Mutating a nanobody against an Xcc1710-like domain

The target is an Xcc1710-like domain-containing protein from Pseudomonadota.

Target sequence: MKFTLDADQGVNLIRSYARGEVRIGERVVQSNCIVSADAVITDWSPLRPADLEIEHLEPIFRLEPQVVLLGTGATQLFPARHVRAAFIERGIGLEAMDLGAACRTFNILVQEGRRVAAALFLE

Starting nanobody, numbered sequentially rather than by an antibody scheme: DVQLQESGGGLVQAGGSLRLSCAASGSTSSIFLMGWWRQAPGKEREFVARIFSNGYTKLADSVKGRFTISIDSAENTLALQMNRLKPEDTAVYYCFARTFDSYWGQGTQVTVSS

The predicted pose of the binder on its target:
């Protein structure tokens, strides 16, 4: 697990996105990842949204977000019931949407000073 | 464009206090975040503190409990109150502002003597 903040940016924003790629500040990320205002986690193991299990959520919970955006790739997919329950138990909002919507929403929430994490499947 | 001007740097003895200020001018209405970063000789620039336009703050672990960041909305001025200073706090301190783009001040030197 790798935590990074680009010193020249002060806070992470997603500069661009495409199938298989997101640019976060000056960094190009080509694997599924978790992004917050302060961290980019690139060694995140689930390959598809359907593969999410409780153990995959621990890196997200360590960021202590108030809301989590789940970017499910090209189209919106619903996370499994047990995944949704884990967020409910912790009082964390969970919103599933396609990759593009997740990236745009992430930037808005970061600029509003919200404690948001985006879990992004790049497909 | 946004222009940033720091002030308040100087020489202080360990254990002392210093207050840095940063005035923002130019196209300031789209600034959503301001903050302070510092760079010691021979080291990489490191995060010190930031404040969002909604008032939320974050400080680096190394300065928590000693430094306070604030903004005077009436004066459009960012401040960093630095208490219980240590020689390790010696650095050039840069004011930082963020729109979608990043803006940096020229820096102000803080030197903490033992």
């Amino acid at each position: 697990m790798k935590f990074t903040l680009d010193a020249d940016q002060g806070v992470n924003l997603i500069r661009s996105y495409a199938r298989g790629e997101v640019r976060i500040g000056e960094r190009v990320v080509q694997s599924n990842c978790i992004v917050s205002a302060d961290a980019v986690i690139t060694d995140w193991s689930p390959l598809r949204p359907a593969d999410l299990e409780i153990e995959h959520l621990e890196p997200i919970f360590r960021l202590e977000p108030q809301v989590v955006l789940l970017g499910t790739g090209a189209t919106q997919l619903f996370p499994a019931r047990h995944v949704r329950a884990a967020f409910i138990e912790r009082g964390i909002g969970l919103e599933a949407m396609d990759l593009g919507a997740a990236c745009r929403t992430f930037n808005i929430l970061v600029q509003e000073g919200r404690r948001v994490a985006a879990a992004l499947f790049l497909e | 464009d946004v222009q940033l001007q720091e002030s308040g740097g100087g020489l202080v003895q360990a254990g002392g206090s210093l207050r840095l200020s940063c005035a923002a001018s130019g196209s300031t209405s789209s600034i959503f975040l301001m903050g302070w970063w510092r760079q010691a000789p021979g080291k990489e620039r490191e995060f010190v503190a930031r404040i969002f336009s909604n008032g939320y703050t974050k400080l680096a672990d190394s300065v928590k409990g000693r430094f306070t960041i604030s903004i005077d909305s009436a004066e459009n001025t960012l401040a960093l109150q630095m208490n219980r200073l240590k020689p390790e706090d010696t650095a050039v301190y840069y004011c930082f502002a963020r729109t979608f783009d990043s803006y940096w001040g020229q820096g102000t030197q803080v030197t903490v003597s033992s």

All structures and outcomes here are computed predictions, not laboratory measurements.

The first mutant combines F32I and R98K. In the binder's CDR1, F32 rests against target V11, L13 and Q111, while R98 in CDR3 hydrogen bonds to the backbone of target Q9 and V11. Given these mutations, binding is expected to be greatly diminished, and no reliable pose emerges. Isoleucine lacks the broad ring, and lysine keeps the charge but loses arginine's forked hydrogen-bonding group; either could matter.

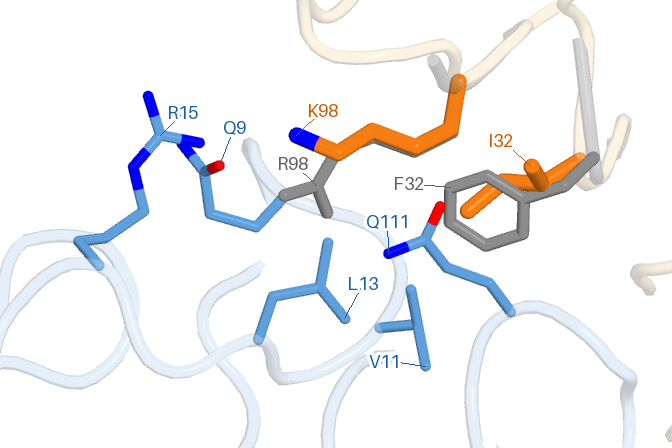
R98K and F32I on the earlier pose near target Q9, V11, L13 and Q111, with old side chains gray, new ones orange and target residues blue. Dashes in these pictures mark polar contacts in a single prediction; the text counts only contacts that most of the models share.

F32Y adds a hydroxyl to the same ring, and R50H replaces a CDR2 arginine that bonds to the backbone of target G10 and forms a salt bridge with target D38. The pair yields a binder predicted to grip less firmly than the running best, still the starting design. Its placement is uncertain, but the shorter, mostly neutral histidine probably cannot stand in for arginine.

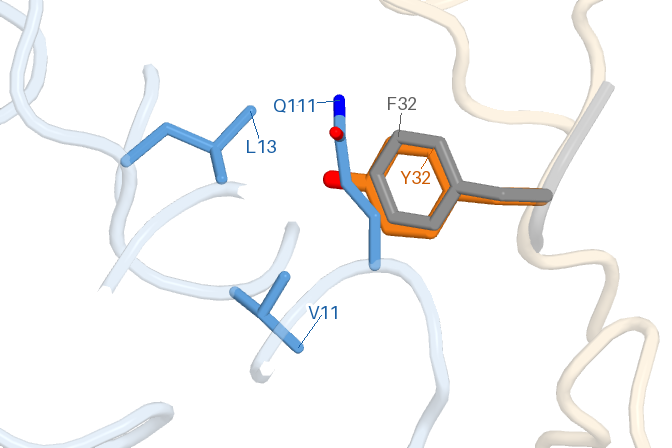
F32Y beside target V11, L13 and Q111.

L33S changes a CDR1 leucine touching target V11, and Y56M a CDR2 tyrosine lying on target G113. With both included, the binder is expected to underperform the running best by a wide margin. No dependable complex is modelled, so the polar serine and the missing ring remain equally suspect.

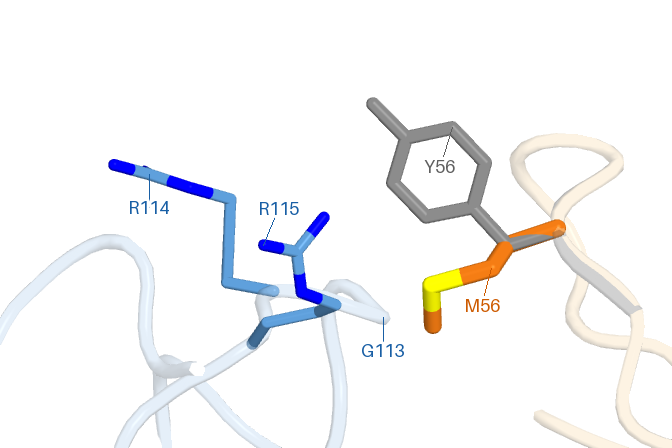
Y56M on the earlier pose near target G113, R114 and R115.

F32D, Y56D and R98Y replace the binder's ring on target V11 and L13, its ring on target G113, and its arginine on the backbone of target Q9 and V11. The predicted effect is strongly detrimental, leaving no credible pose. Burying aspartate against hydrophobic side chains is usually costly, which may be part of the reason.

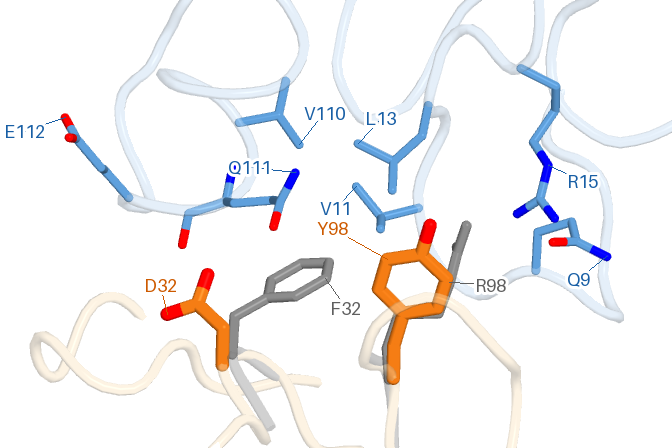
R98Y and F32D on the earlier pose near target Q9, V11, L13 and Q111.

Y56R exchanges the tyrosine on target G113, and F96W enlarges a CDR3 ring lying on target Q9 and G10. Together they shift predicted binding favorably, and both enter the running best. Binder R56 hydrogen bonds to the backbone of target G113 and packs against target R115, while W96 keeps the old ring's partners. Binder N54 also gains a bond to target G113, although binder R98 leaves target L13. Glycine exposes its backbone, so added hydrogen bonds are a plausible benefit, but neither mutation is tested alone.

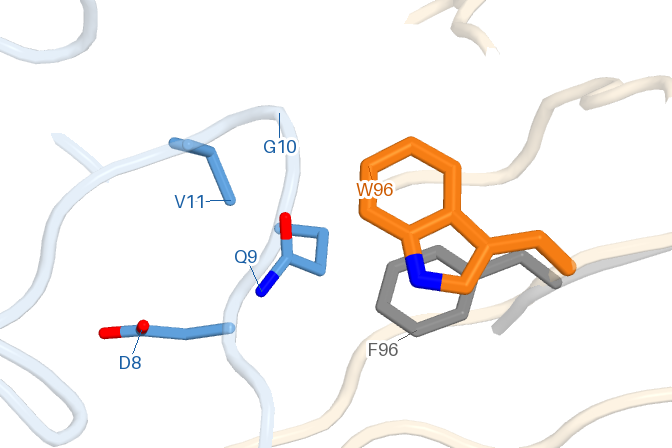
F96W beside target D8, Q9, G10 and V11.

The next mutant has R56Y, undoing the arginine at target G113, and D101G, removing a CDR3 salt bridge to target R15. The predicted hold is looser, and the pose is unresolved. Two polar links are given up at once, and glycine may also make the loop more flexible.

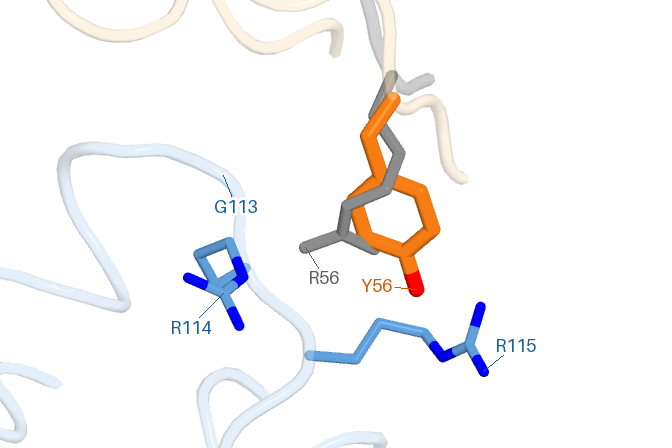
R56Y beside target G113, R114 and R115.

F52S removes a CDR2 ring from target G113, while D101N neutralizes the partner of target R15. Given this pair, much weaker binding is expected, with no convincing pose. Serine cannot cover the same surface and asparagine cannot form a salt bridge, so both may contribute.

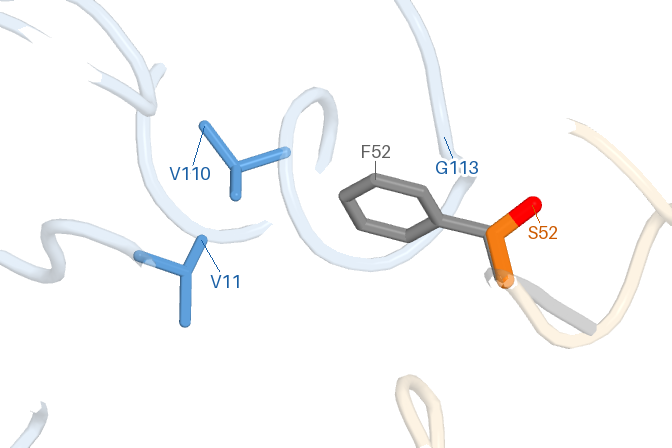
F52S on the earlier pose near target V11, V110 and G113.

R56Y returns with F100W and Y103W in CDR3. Binder R56 bonds to target G113, F100 packs on target L13 and R15, and Y103 has no lasting contact. This binder is predicted to grip about as firmly as the running best, which is kept. W100 preserves the packing and a backbone bond to target R15, and W103 stays free. Y56 touches target R115, but binder positions 54 and 56 lose their bonds to target G113. Those bonds therefore seem dispensable here, which casts suspicion on D101G in the earlier pair, unless the tryptophans compensate.

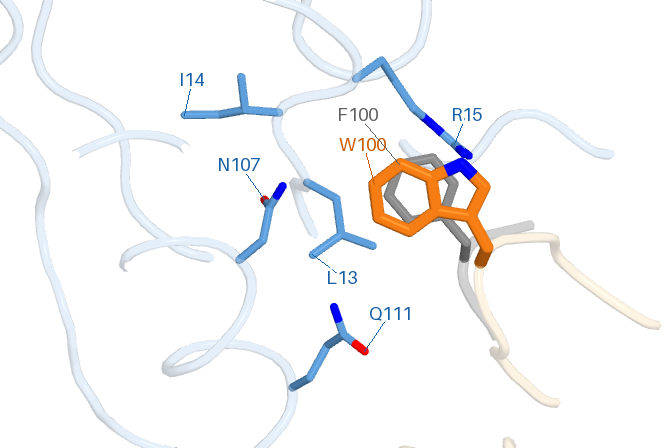
F100W beside target L13, R15 and Q111.

R50Y, R56T and S102M alter the binder's link to target G10 and D38, its bond to target G113, and a CDR3 serine grazing target D8. With all three, the binder is expected to underperform the running best. The pose shifts: Y50 lies on target V11, T56 only brushes target G113, and M102 meets target D8 and Q9. The new packing apparently does not repay the lost salt bridge and hydrogen bonds.

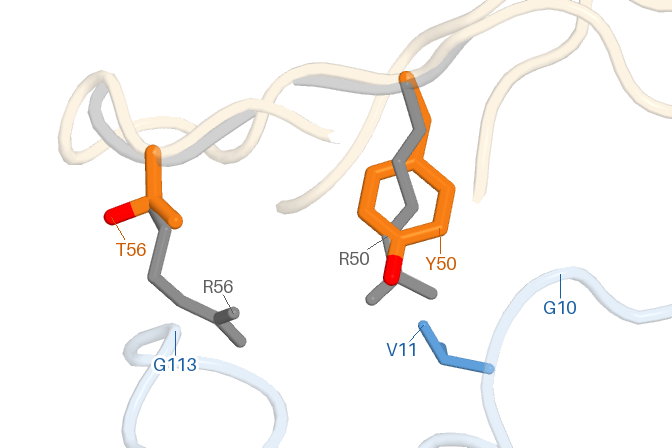
R50Y and R56T near target G10, V11 and G113, with the old binder laid onto the new pose.

F32E, F52Y and S53V change the binder's rings on target L13 and G113 and a CDR2 serine that skims target Q111. Their predicted effect is severely detrimental, and the binder finds no settled position. A charge beside target L13 is a likely liability, though the other mutations cannot be cleared.

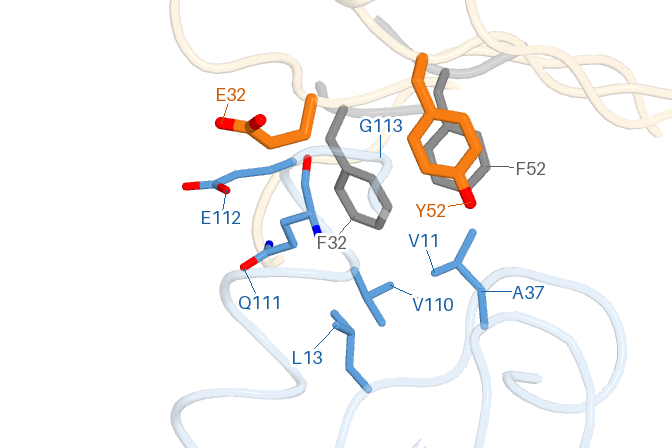
F52Y and F32E near target V11, L13, Q111 and G113.

L33F enlarges the leucine on target V11, while R56K and K58R swap the CDR2 basic residues that meet target G113 and D38, respectively. Placed in the running best, they shift predicted binding sharply downward, with no trustworthy pose. Charge is conserved, so crowding or altered hydrogen-bond geometry may be responsible.

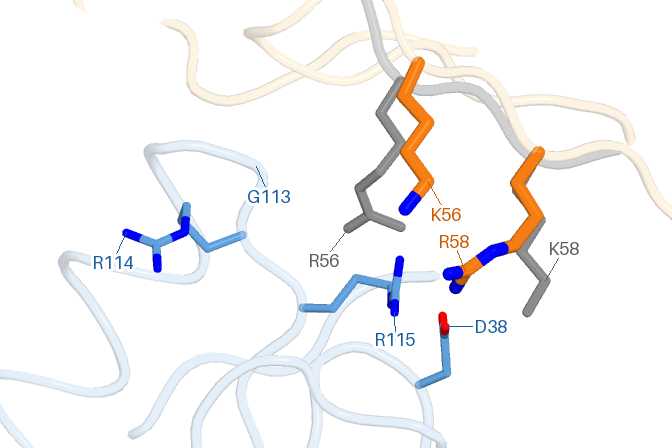
R56K and K58R on the earlier pose near target D38, G113 and R115.

T99Y, F100Y and D101S rework a CDR3 stretch in which T99 grazes target L13, F100 packs on target L13 and R15, and D101 pairs with target R15. The predicted hold is far looser, and no clear arrangement results. The lost salt bridge is one possible cause, and added bulk at position 99 is another.

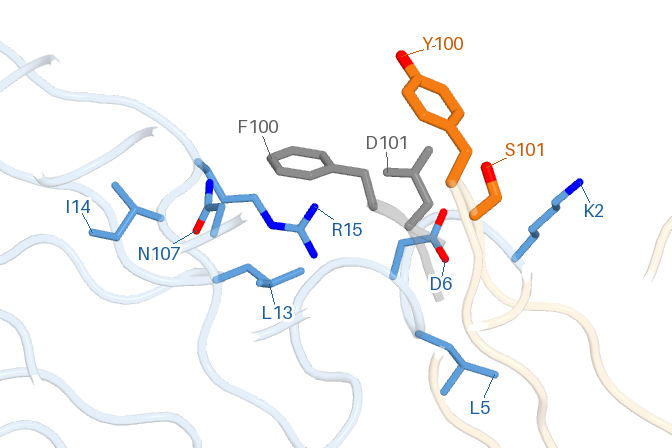
F100Y and D101S near target L13, I14 and R15.

L33K, F52T and W96M replace the binder's hydrophobic contacts with target V11, G113 and the Q9–G10 pair, respectively. Binding is expected to fall steeply, and the complex cannot be placed reliably. Removing two rings while setting a charge beside a valine probably disrupts too much packing.

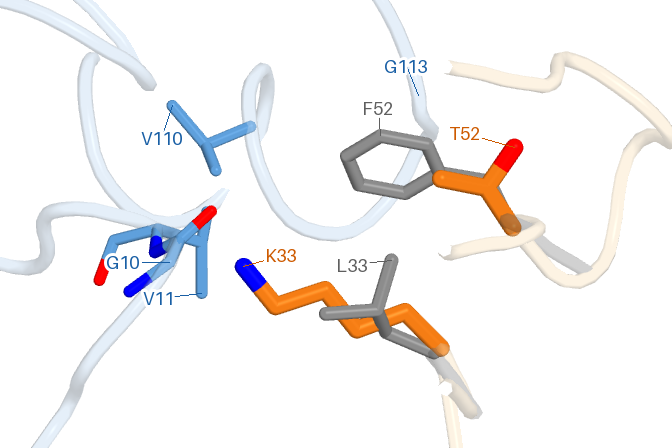
F52T and L33K on the earlier pose near target G10, V11 and G113.

L33A trims the leucine on target V11, and F100M replaces the ring on target L13 and R15. This mutant is predicted to grip more firmly and becomes the running best. A33 makes no persistent contact, but binder F52 now reaches target V11, perhaps using the vacated space. M100 retains the packing on target L13 and the backbone bond to target R15. Neither leucine nor ring appears essential, although the gain belongs to the pair.

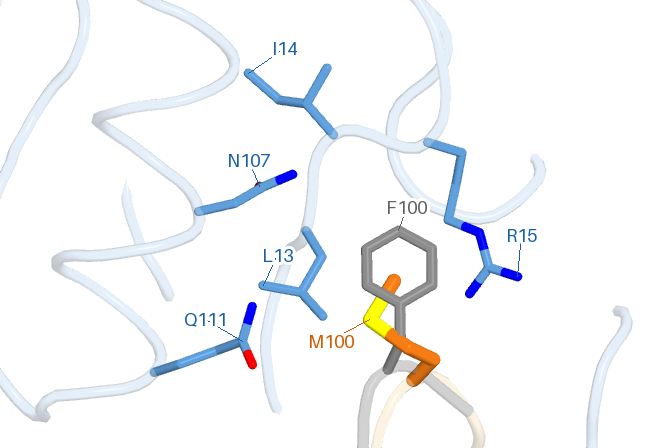
F100M beside target L13, R15 and Q111.

S30G changes a CDR1 serine with no steady contact, and W96L replaces the ring now lying on target G10 and V11. With these included, the binder is expected to fall short of the running best. G30 remains uninvolved, and L96 only skims target Q9 and G10. A flat ring probably covers this glycine-containing loop better than a branched side chain does.

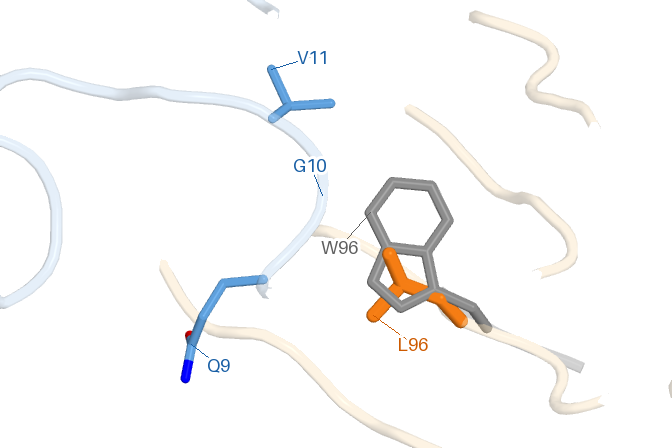
W96L beside target Q9, G10 and V11.

F32E again replaces the ring on target V11, L13 and Q111, this time with Y103S at a binder position lacking regular contact. The predicted effect is very detrimental, with no well-defined pose. Since only F32 touches the target steadily, glutamate is the likelier cause, though Y103 could support the shape of CDR3.

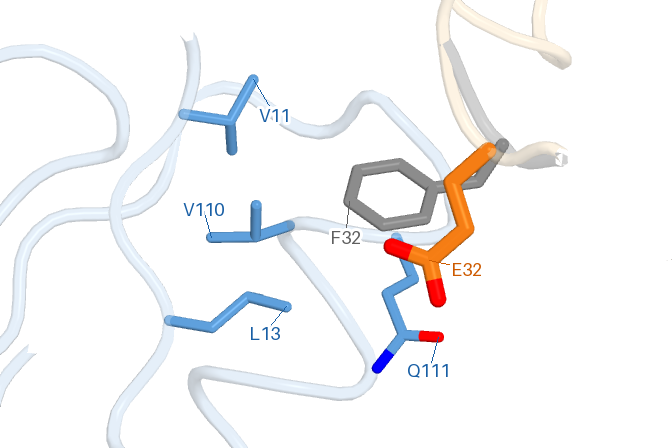
F32E on the earlier pose near target V11, L13 and Q111.

S30G is next combined with S53L and T57A in CDR2. Of the old residues, only S53 touches the target, lightly at Q111. The three shift predicted binding favorably and join the running best. None of the new side chains makes a steady contact, but binder F52 gains target V110. The contacts do not explain the gain directly; a small adjustment of CDR2 is possible. Tolerance of S30G here also points to W96L as the earlier liability.

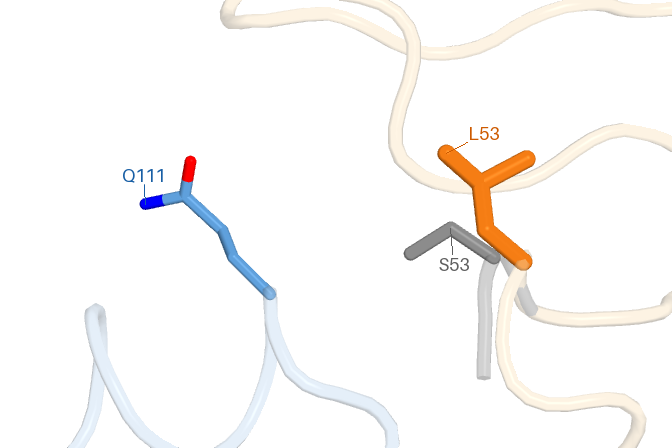
S53L near target Q111.

F52Y, R98I and S102Q alter the binder's ring on target V11, V110 and G113, its arginine on target V11 and L13, and a serine brushing target Q9. The predicted hold is much looser. Y52 keeps only target G113, I98 touches target V11 without a hydrogen bond, and Q102 contributes little. Binder R50 and N54 also lose their bonds to target G10 and G113, suggesting that the disturbance spreads across the interface.

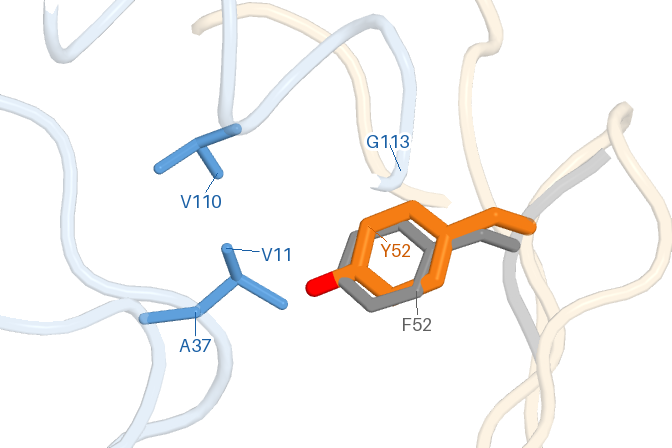
F52Y beside target V11, A37, V110 and G113.

The best design overall carries S30G, L33A, S53L, Y56R, T57A, F96W and F100M. It is predicted to bind far better than the starting nanobody, with a confidently modelled interface.

Final sequence: DVQLQESGGGLVQAGGSLRLSCAASGSTSGIFAMGWWRQAPGKEREFVARIFLNGRAKLADSVKGRFTISIDSAENTLALQMNRLKPEDTAVYYCWARTMDSYWGQGTQVTVSS

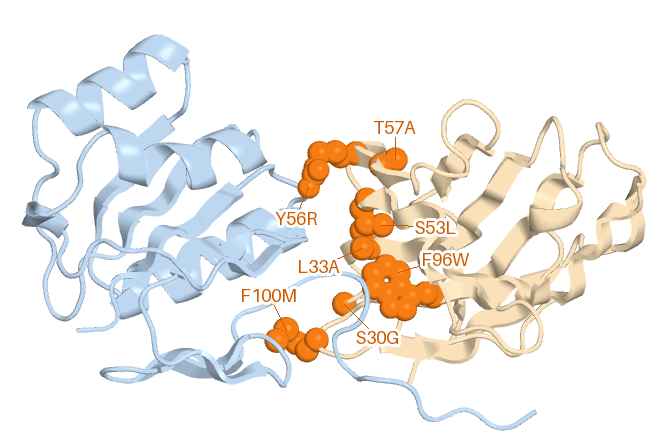
The final complex, with the target pale blue, the binder pale orange and side chains that differ from the start as orange spheres.

The predictions favor hydrophobic cover over target V11, L13 and the helix residues V110 and Q111, supplied mainly by binder F32 and F52. They favor an aromatic at binder position 96 over target G10, while position 100 accepts methionine or an aromatic against target L13, and position 33 can be as small as alanine. Framework residues add to the packing, with binder W37 on target G10 and binder R45 and Y94 on target F3.

Around this core, the favored binder offers hydrogen-bond donors to exposed target backbone: R50 to G10, R98 to V11, N54 to E112 and G113, and the more replaceable R56 to G113. Binder R50 and K58 supply positive charge for target D38. The predictions argue against acids at binder position 32, replacing F52, R50 or R98, and shrinking W96. Every mutant lacking binder D101 also fares worse, although its salt bridge is not a steady feature of the final model. Because all mutations come in groups, these preferences are inferences, best supported where several mutants agree.